The starting design is a helical minibinder of 65 residues, whose third and fourth helices rest against loops and a neighbouring helix of a MobA-like NTP transferase domain-containing protein from Gibbsiella. Every structure and outcome here comes from computation, not measurement.

Target: MVTVLLLAAGESRRYRAAAGCHKLLAAGPDGQPLFDVSLRRALALGLPVQAVTRPGSPLAARAKIHGCGVTQLASAGLAQSLAAGVAATPDAEGWLILLADMPTVRIETCRRVLAALGQYACVRPVYQGLPGHPVGWRADQREALLALGGEWGARQLMRHVGCHLLPVDDAGCVQDVDLPGDWQAISEGN

Starting design: MEEELAEIFAGSPPIEPERRRRFLRLLAELRRRSPEKYARLIRYFLKHPGDETAEEFEAILRRTL

The binder's Arg40, Leu41, Tyr44, Ile60, Arg63 and Thr64 gather around the target loop running from Tyr127 to Pro131. Salt bridges flank this patch: binder Lys47 pairs with target Asp176, binder Asp51 and Glu52 with target Arg155, and binder Glu56 with target Arg159. All substitutions are in the binder, and each variant is built on the best design so far.

## Variant 1: K37L, E56G

Lys37 grazes target Gln128, while Glu56 pairs with target Arg159. With K37L and E56G, the binder likely ranks below the starting design. No reliable pose emerges. Glycine may cost both a salt bridge and helix stability, but neither substitution is tested separately.

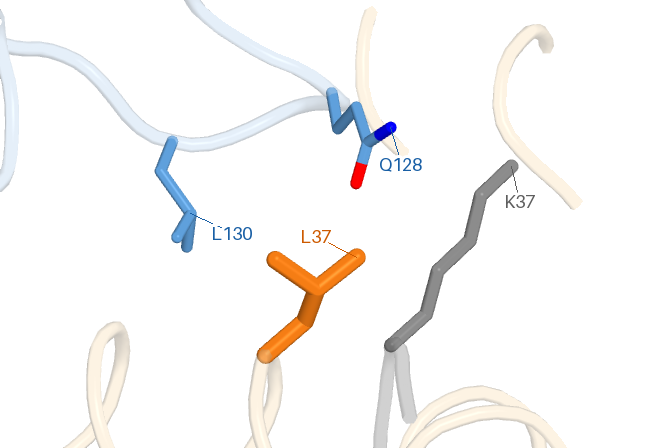
K37L near target Gln128 and Leu130, with the old side chain gray, the new one orange and target residues blue. Only one of the repeated predictions is pictured each time, with dashes for its possible hydrogen bonds; the text goes by what most predictions agree on, which may be fewer bonds.

## Variant 2: E52Y

E52Y replaces a loop glutamate that pairs with target Arg155. Predicted binding improves, and the substitution is kept. Tyr52 lies against Arg155, which also engages binder Glu56 and the Asp51 backbone, while binder Tyr44 reaches target Val174. Although some other contacts lapse, a broad ring against arginine's flat guanidinium group plausibly compensates.

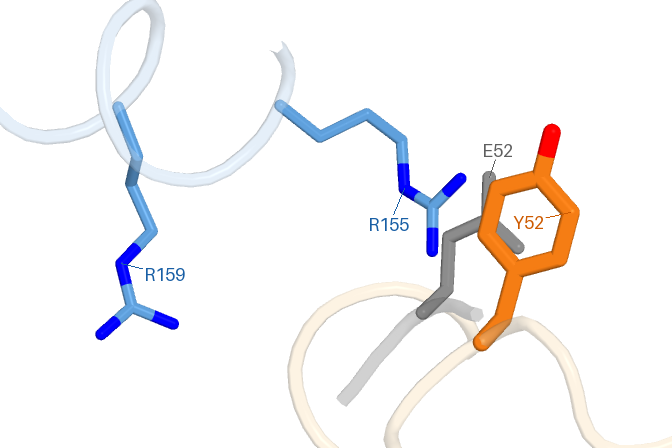
E52Y beside target Arg155 and Arg159.

## Variant 3: S34N, K37R, Y44F, R63S

Tyr44 touches target Leu130, Pro131 and Val174 and hydrogen-bonds to the Pro131 backbone. Lys37 meets target Gln128, Arg63 meets target Gly129 and Leu165, and Ser34 has no lasting partner. Computationally, this variant binds less favorably than the best design so far. Arg37 and Ser63 form hydrogen bonds, but Phe44 loses both the backbone bond and Val174. The missing hydroxyl is a reasonable suspect, though not isolated.

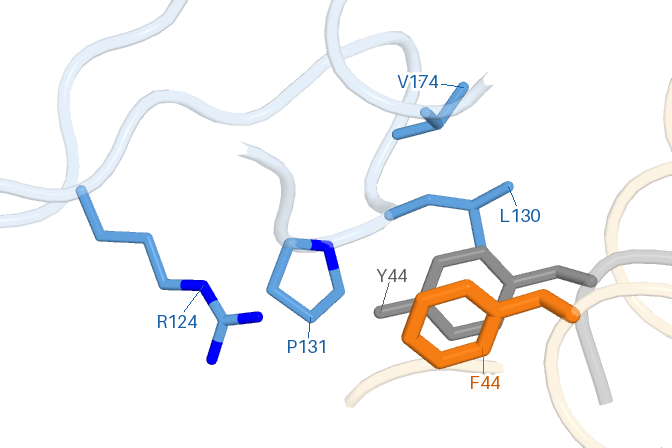
Y44F among target Leu130, Pro131 and Val174.

## Variant 4: Y52H, E56Y, I60V, T64I

Tyr52 and Glu56 engage target Arg155, Ile60 touches target Pro131, and Thr64 meets target Gly129 and Leu130. Should the binder carry these substitutions, its affinity is expected to fall. Val60 keeps its contact, but His52 disengages, and Tyr56 and Ile64 only brush the target. A looser hold on Arg155 may contribute.

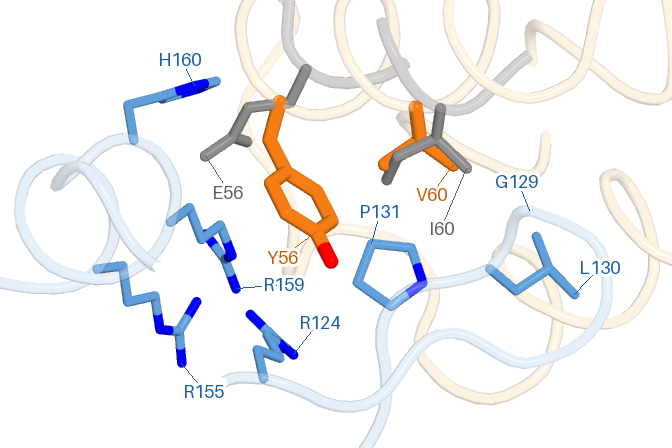
E56Y and I60V near target Pro131, Arg155 and Arg159.

## Variant 5: Y44Q

Tyr44 covers target Leu130, Pro131 and Val174. With Y44Q alone, the binder likely ranks far below the best design so far. It cannot be placed confidently on the target. Glutamine can still hydrogen-bond, so the missing ingredient is probably the ring's reach and hydrophobic surface.

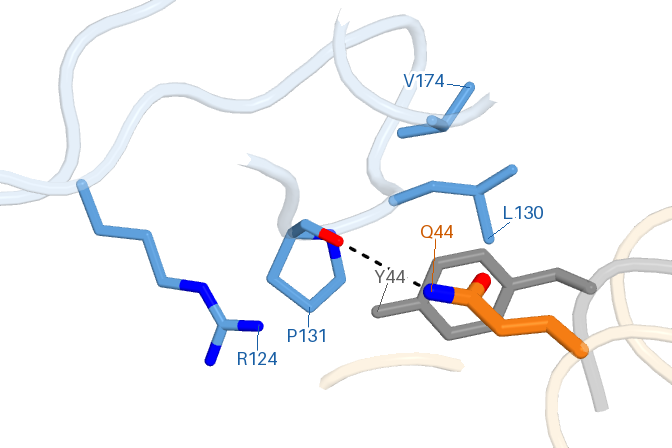
Y44Q among target Leu130, Pro131 and Val174.

## Variant 6: K37W, R40L, Y44D, E56Q

These substitutions alter Lys37, Arg40 and Tyr44, which line the target's Tyr127 to Pro131 loop, and Glu56, which pairs with target Arg155. Predicted binding is severely impaired, with no dependable pose. Aspartate against a hydrophobic patch is probably costly, although the other changes may share the blame.

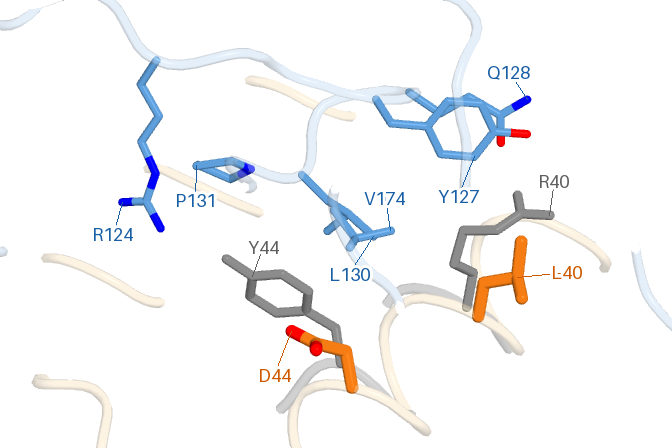
R40L and Y44D laid onto the earlier design's pose, near target Tyr127, Gln128, Leu130 and Pro131.

## Variant 7: D51W, I60L

Asp51 hydrogen-bonds through its backbone to target Arg155, and Ile60 rests on target Pro131. Computationally, the binder carrying D51W and I60L binds far less favorably than the best design so far. Its placement is uncertain. Tryptophan may crowd the binder's loop, or leucine may fit the proline poorly.

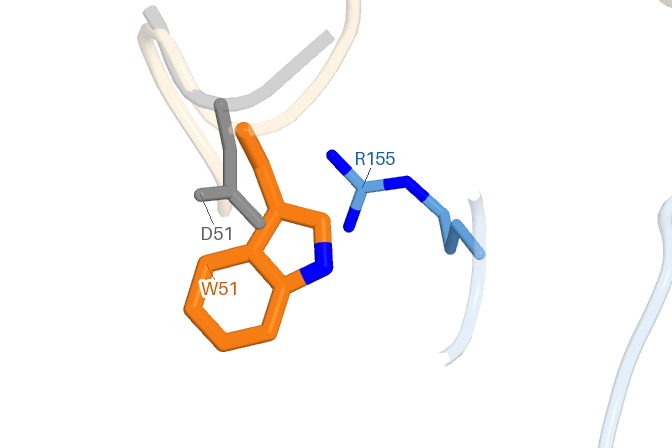
D51W laid onto the earlier design's pose, beside target Arg155.

## Variant 8: K37R, R40Y

Lys37 touches target Gln128, while Arg40 hydrogen-bonds to that residue and lies across target Tyr127 and Leu130. Should the binder carry K37R and R40Y, its predicted affinity drops sharply. The pose shifts: Arg37 still meets Gln128, but Tyr40 retains only Leu130. A rigid ring probably cannot reproduce arginine's flexible stem and polar tip.

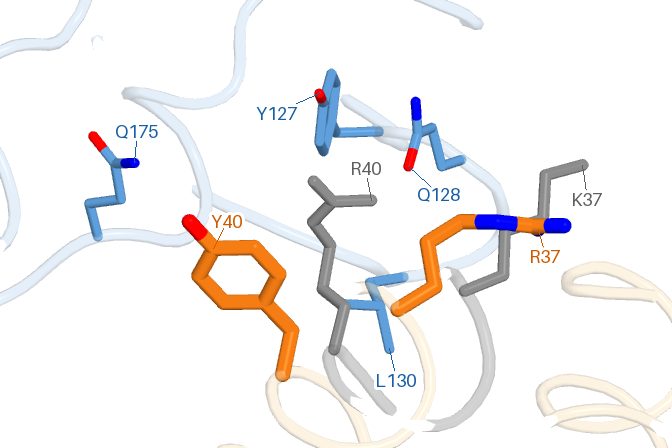
R40Y and K37R near target Tyr127, Gln128 and Leu130.

## Variant 9: K37R, L41F

Lys37 sits against target Gln128, and Leu41 against target Leu130. With K37R and L41F, the binder likely ranks above the best design so far, and both carry forward. Each keeps its partner, binder Ile60 now also reaches Leu130, and binder Arg63 bonds to the target's Gly129 backbone. Phenylalanine may fill the space around Leu130 better, though the credit cannot be divided.

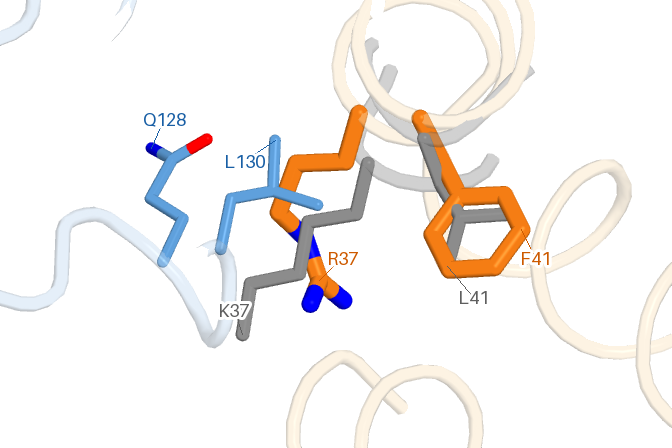
L41F and K37R beside target Gln128 and Leu130.

## Variant 10: A39R, T64A

A39R changes a residue with no lasting target contact, and T64A one that skims target Gln128, Gly129 and Leu130. Modelled binding is enhanced, so both are kept. Arg39 finds no steady partner, Ala64 skims Gln128 and Gly129, and binder Lys47 loses polar contacts. These contacts do not explain the gain.

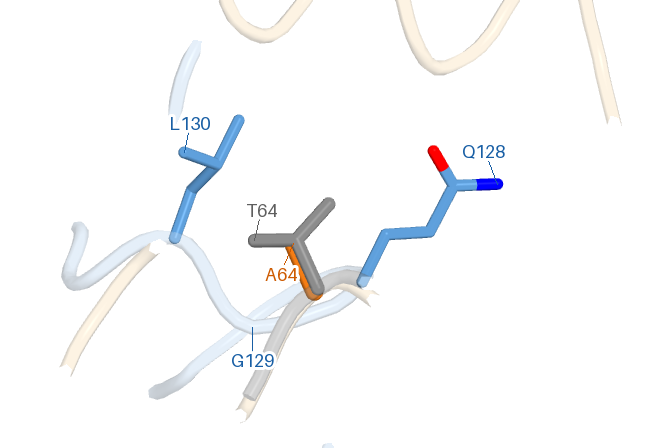
T64A near target Gln128, Gly129 and Leu130.

## Variant 11: E56H, I60M

In the current model, Glu56 pairs with target Arg155 and Arg159, and Ile60 covers target Leu130 and Pro131. Computationally, E56H with I60M binds much less favorably. His56 makes no lasting contact, Met60 keeps only Pro131, and binder Tyr52 leaves Arg155. Removing a negative charge beside the arginines probably hurts, as may the poorer packing.

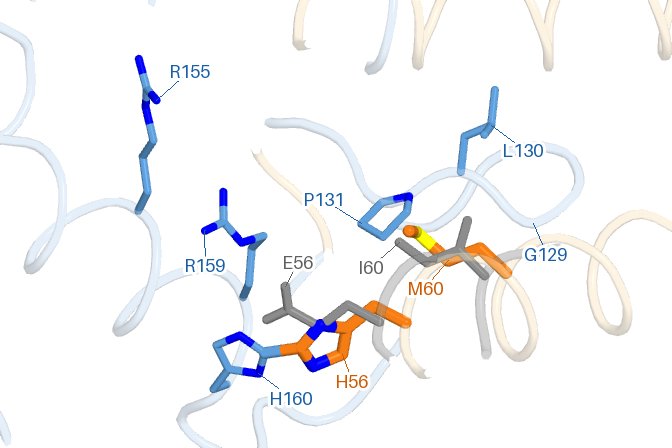
I60M and E56H near target Leu130, Pro131, Arg155 and Arg159.

## Variant 12: E4F, A28R, L46R, P49K

Glu4, Ala28 and Leu46 sit in the binder's first, second and third helices, and Pro49 in a loop, all without steady target contact. Should the binder carry these substitutions, its affinity is predicted to rise, and all are retained. Unchanged contacts leave the gain unexplained; an effect on the binder's fold or overall charge is possible.

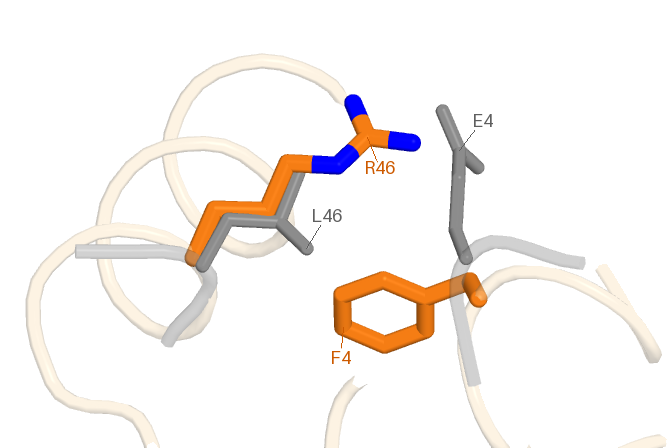
E4F and L46R, with no target residue close enough to draw.

## Variant 13: R37L

Arg37, in the third helix, leans on target Gln128. With R37L, the binder likely ranks below the best design so far. Leu37 still touches Gln128, but binder Arg40 loses its hydrogen bond there. A long polar side chain seems to support this edge of the interface better than leucine does.

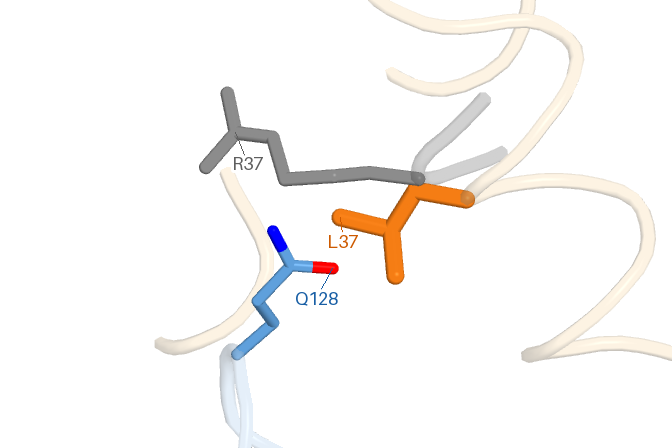
R37L beside target Gln128.

## Variant 14: Y44W, D51E

Y44W enlarges the ring on target Leu130, Pro131 and Val174, and D51E lengthens an acid paired with target Arg155. Predicted binding is impaired. Trp44 keeps the bond to the Pro131 backbone but loses Val174, and Glu51 lacks the salt bridge. New bridges from binder Arg43 to target Asp176 and Asp182 apparently do not compensate.

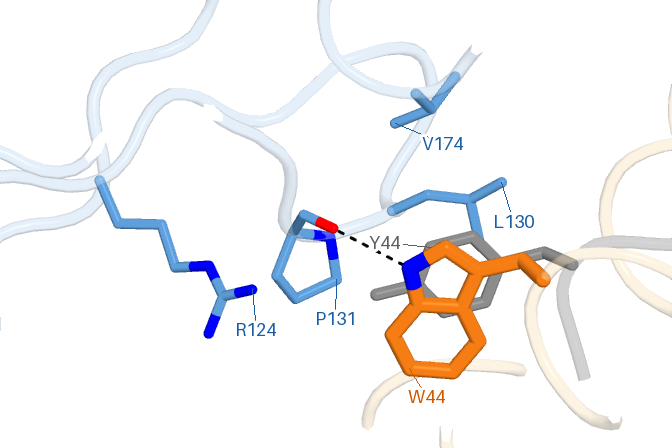
Y44W among target Leu130, Pro131 and Val174.

## Variant 15: R40F, A64K

Arg40 engages target Tyr127, Gln128 and Leu130, while Ala64 lightly brushes the same loop. Computationally, the binder carrying R40F and A64K binds far less favorably than the best design so far. The pose moves, with Phe40 on target Leu130, Val174 and Gln175, and Lys64 on Leu130. Binder Arg37, Phe41 and Tyr44 lose loop contacts, suggesting again that Arg40 helps align the helix.

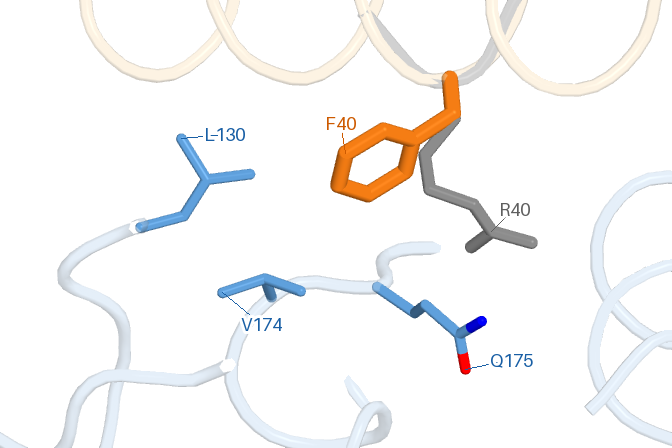
R40F near target Leu130, Val174 and Gln175, with the old binder laid onto the new pose.

## Variant 16: F41M, R63V

Phe41 rests on target Leu130, and Arg63 hydrogen-bonds to the target's Gly129 backbone. Should the binder carry F41M and R63V, its computed affinity falls steeply. Both new residues touch the same partners, but valine's side chain cannot hydrogen-bond. The lost bond, the lost aromatic ring or both could be responsible.

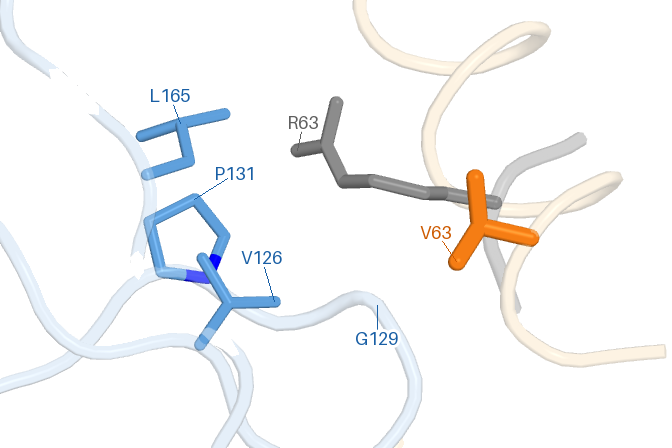
R63V near target Val126, Gly129, Pro131 and Leu165.

## Variant 17: D51E

Asp51 holds target Arg155 through packing, a backbone hydrogen bond and a salt bridge. With D51E, the binder likely ranks alongside the best design so far, which keeps its aspartate. Glu51 loses only the salt bridge, so that interaction appears dispensable. This also points to Y44W as the likelier cause of the decline in variant 14.

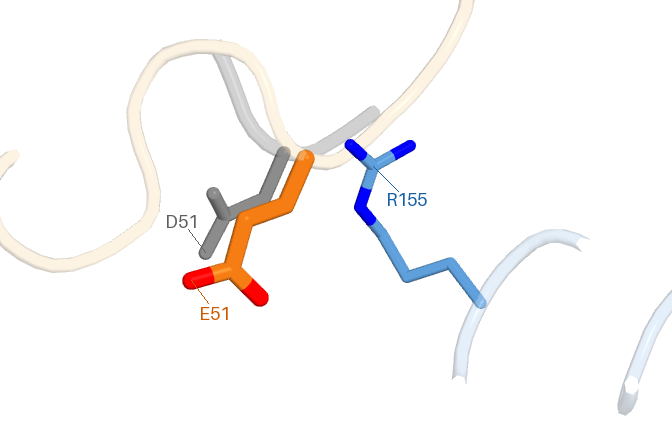
D51E beside target Arg155.

## What this target wants

The best design overall is variant 12, which carries E4F, A28R, K37R, A39R, L41F, L46R, P49K, E52Y and T64A. It is predicted to bind far better than the starting design, with a confidently modelled interface.

Final design: MEEFLAEIFAGSPPIEPERRRRFLRLLRELRRRSPERYRRFIRYFRKHKGDYTAEEFEAILRRAL

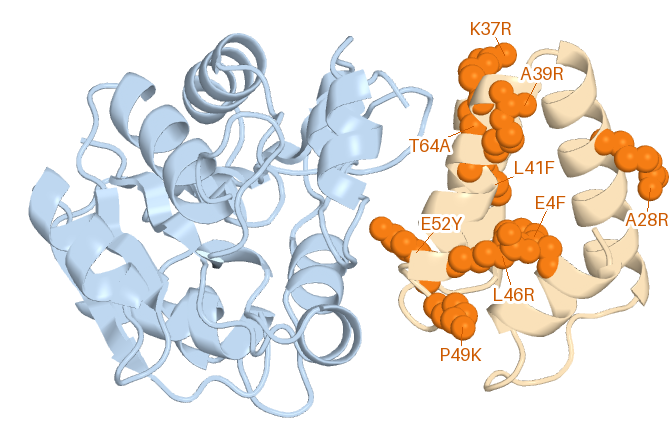
The final complex, with the target pale blue, the binder pale orange and side chains that differ from the start as orange spheres.

The predictions favor a hydrophobic cluster around target Leu130 and Pro131, made of the binder's Phe41, Tyr44 and Ile60. The evidence is clearest for Tyr44, whose ring packs while its hydroxyl can reach the target backbone. Around this cluster, they favor arginines at binder positions 37, 40 and 63, facing target Gln128 and Gly129. Opposite target Arg155 and Arg159, they favor tyrosine at binder position 52, glutamate at 56 and either acid at 51. Binder Lys47 pairs with target Asp176, but its importance is untested.

The predictions argue against replacing the binder's Tyr44, probably even with another aromatic, and against leucine at 37. They also disfavor aromatic or aliphatic residues at 40, removing the acid at 51 or 56, reshaping Ile60 and shortening Arg63, although these warnings rest on combined substitutions.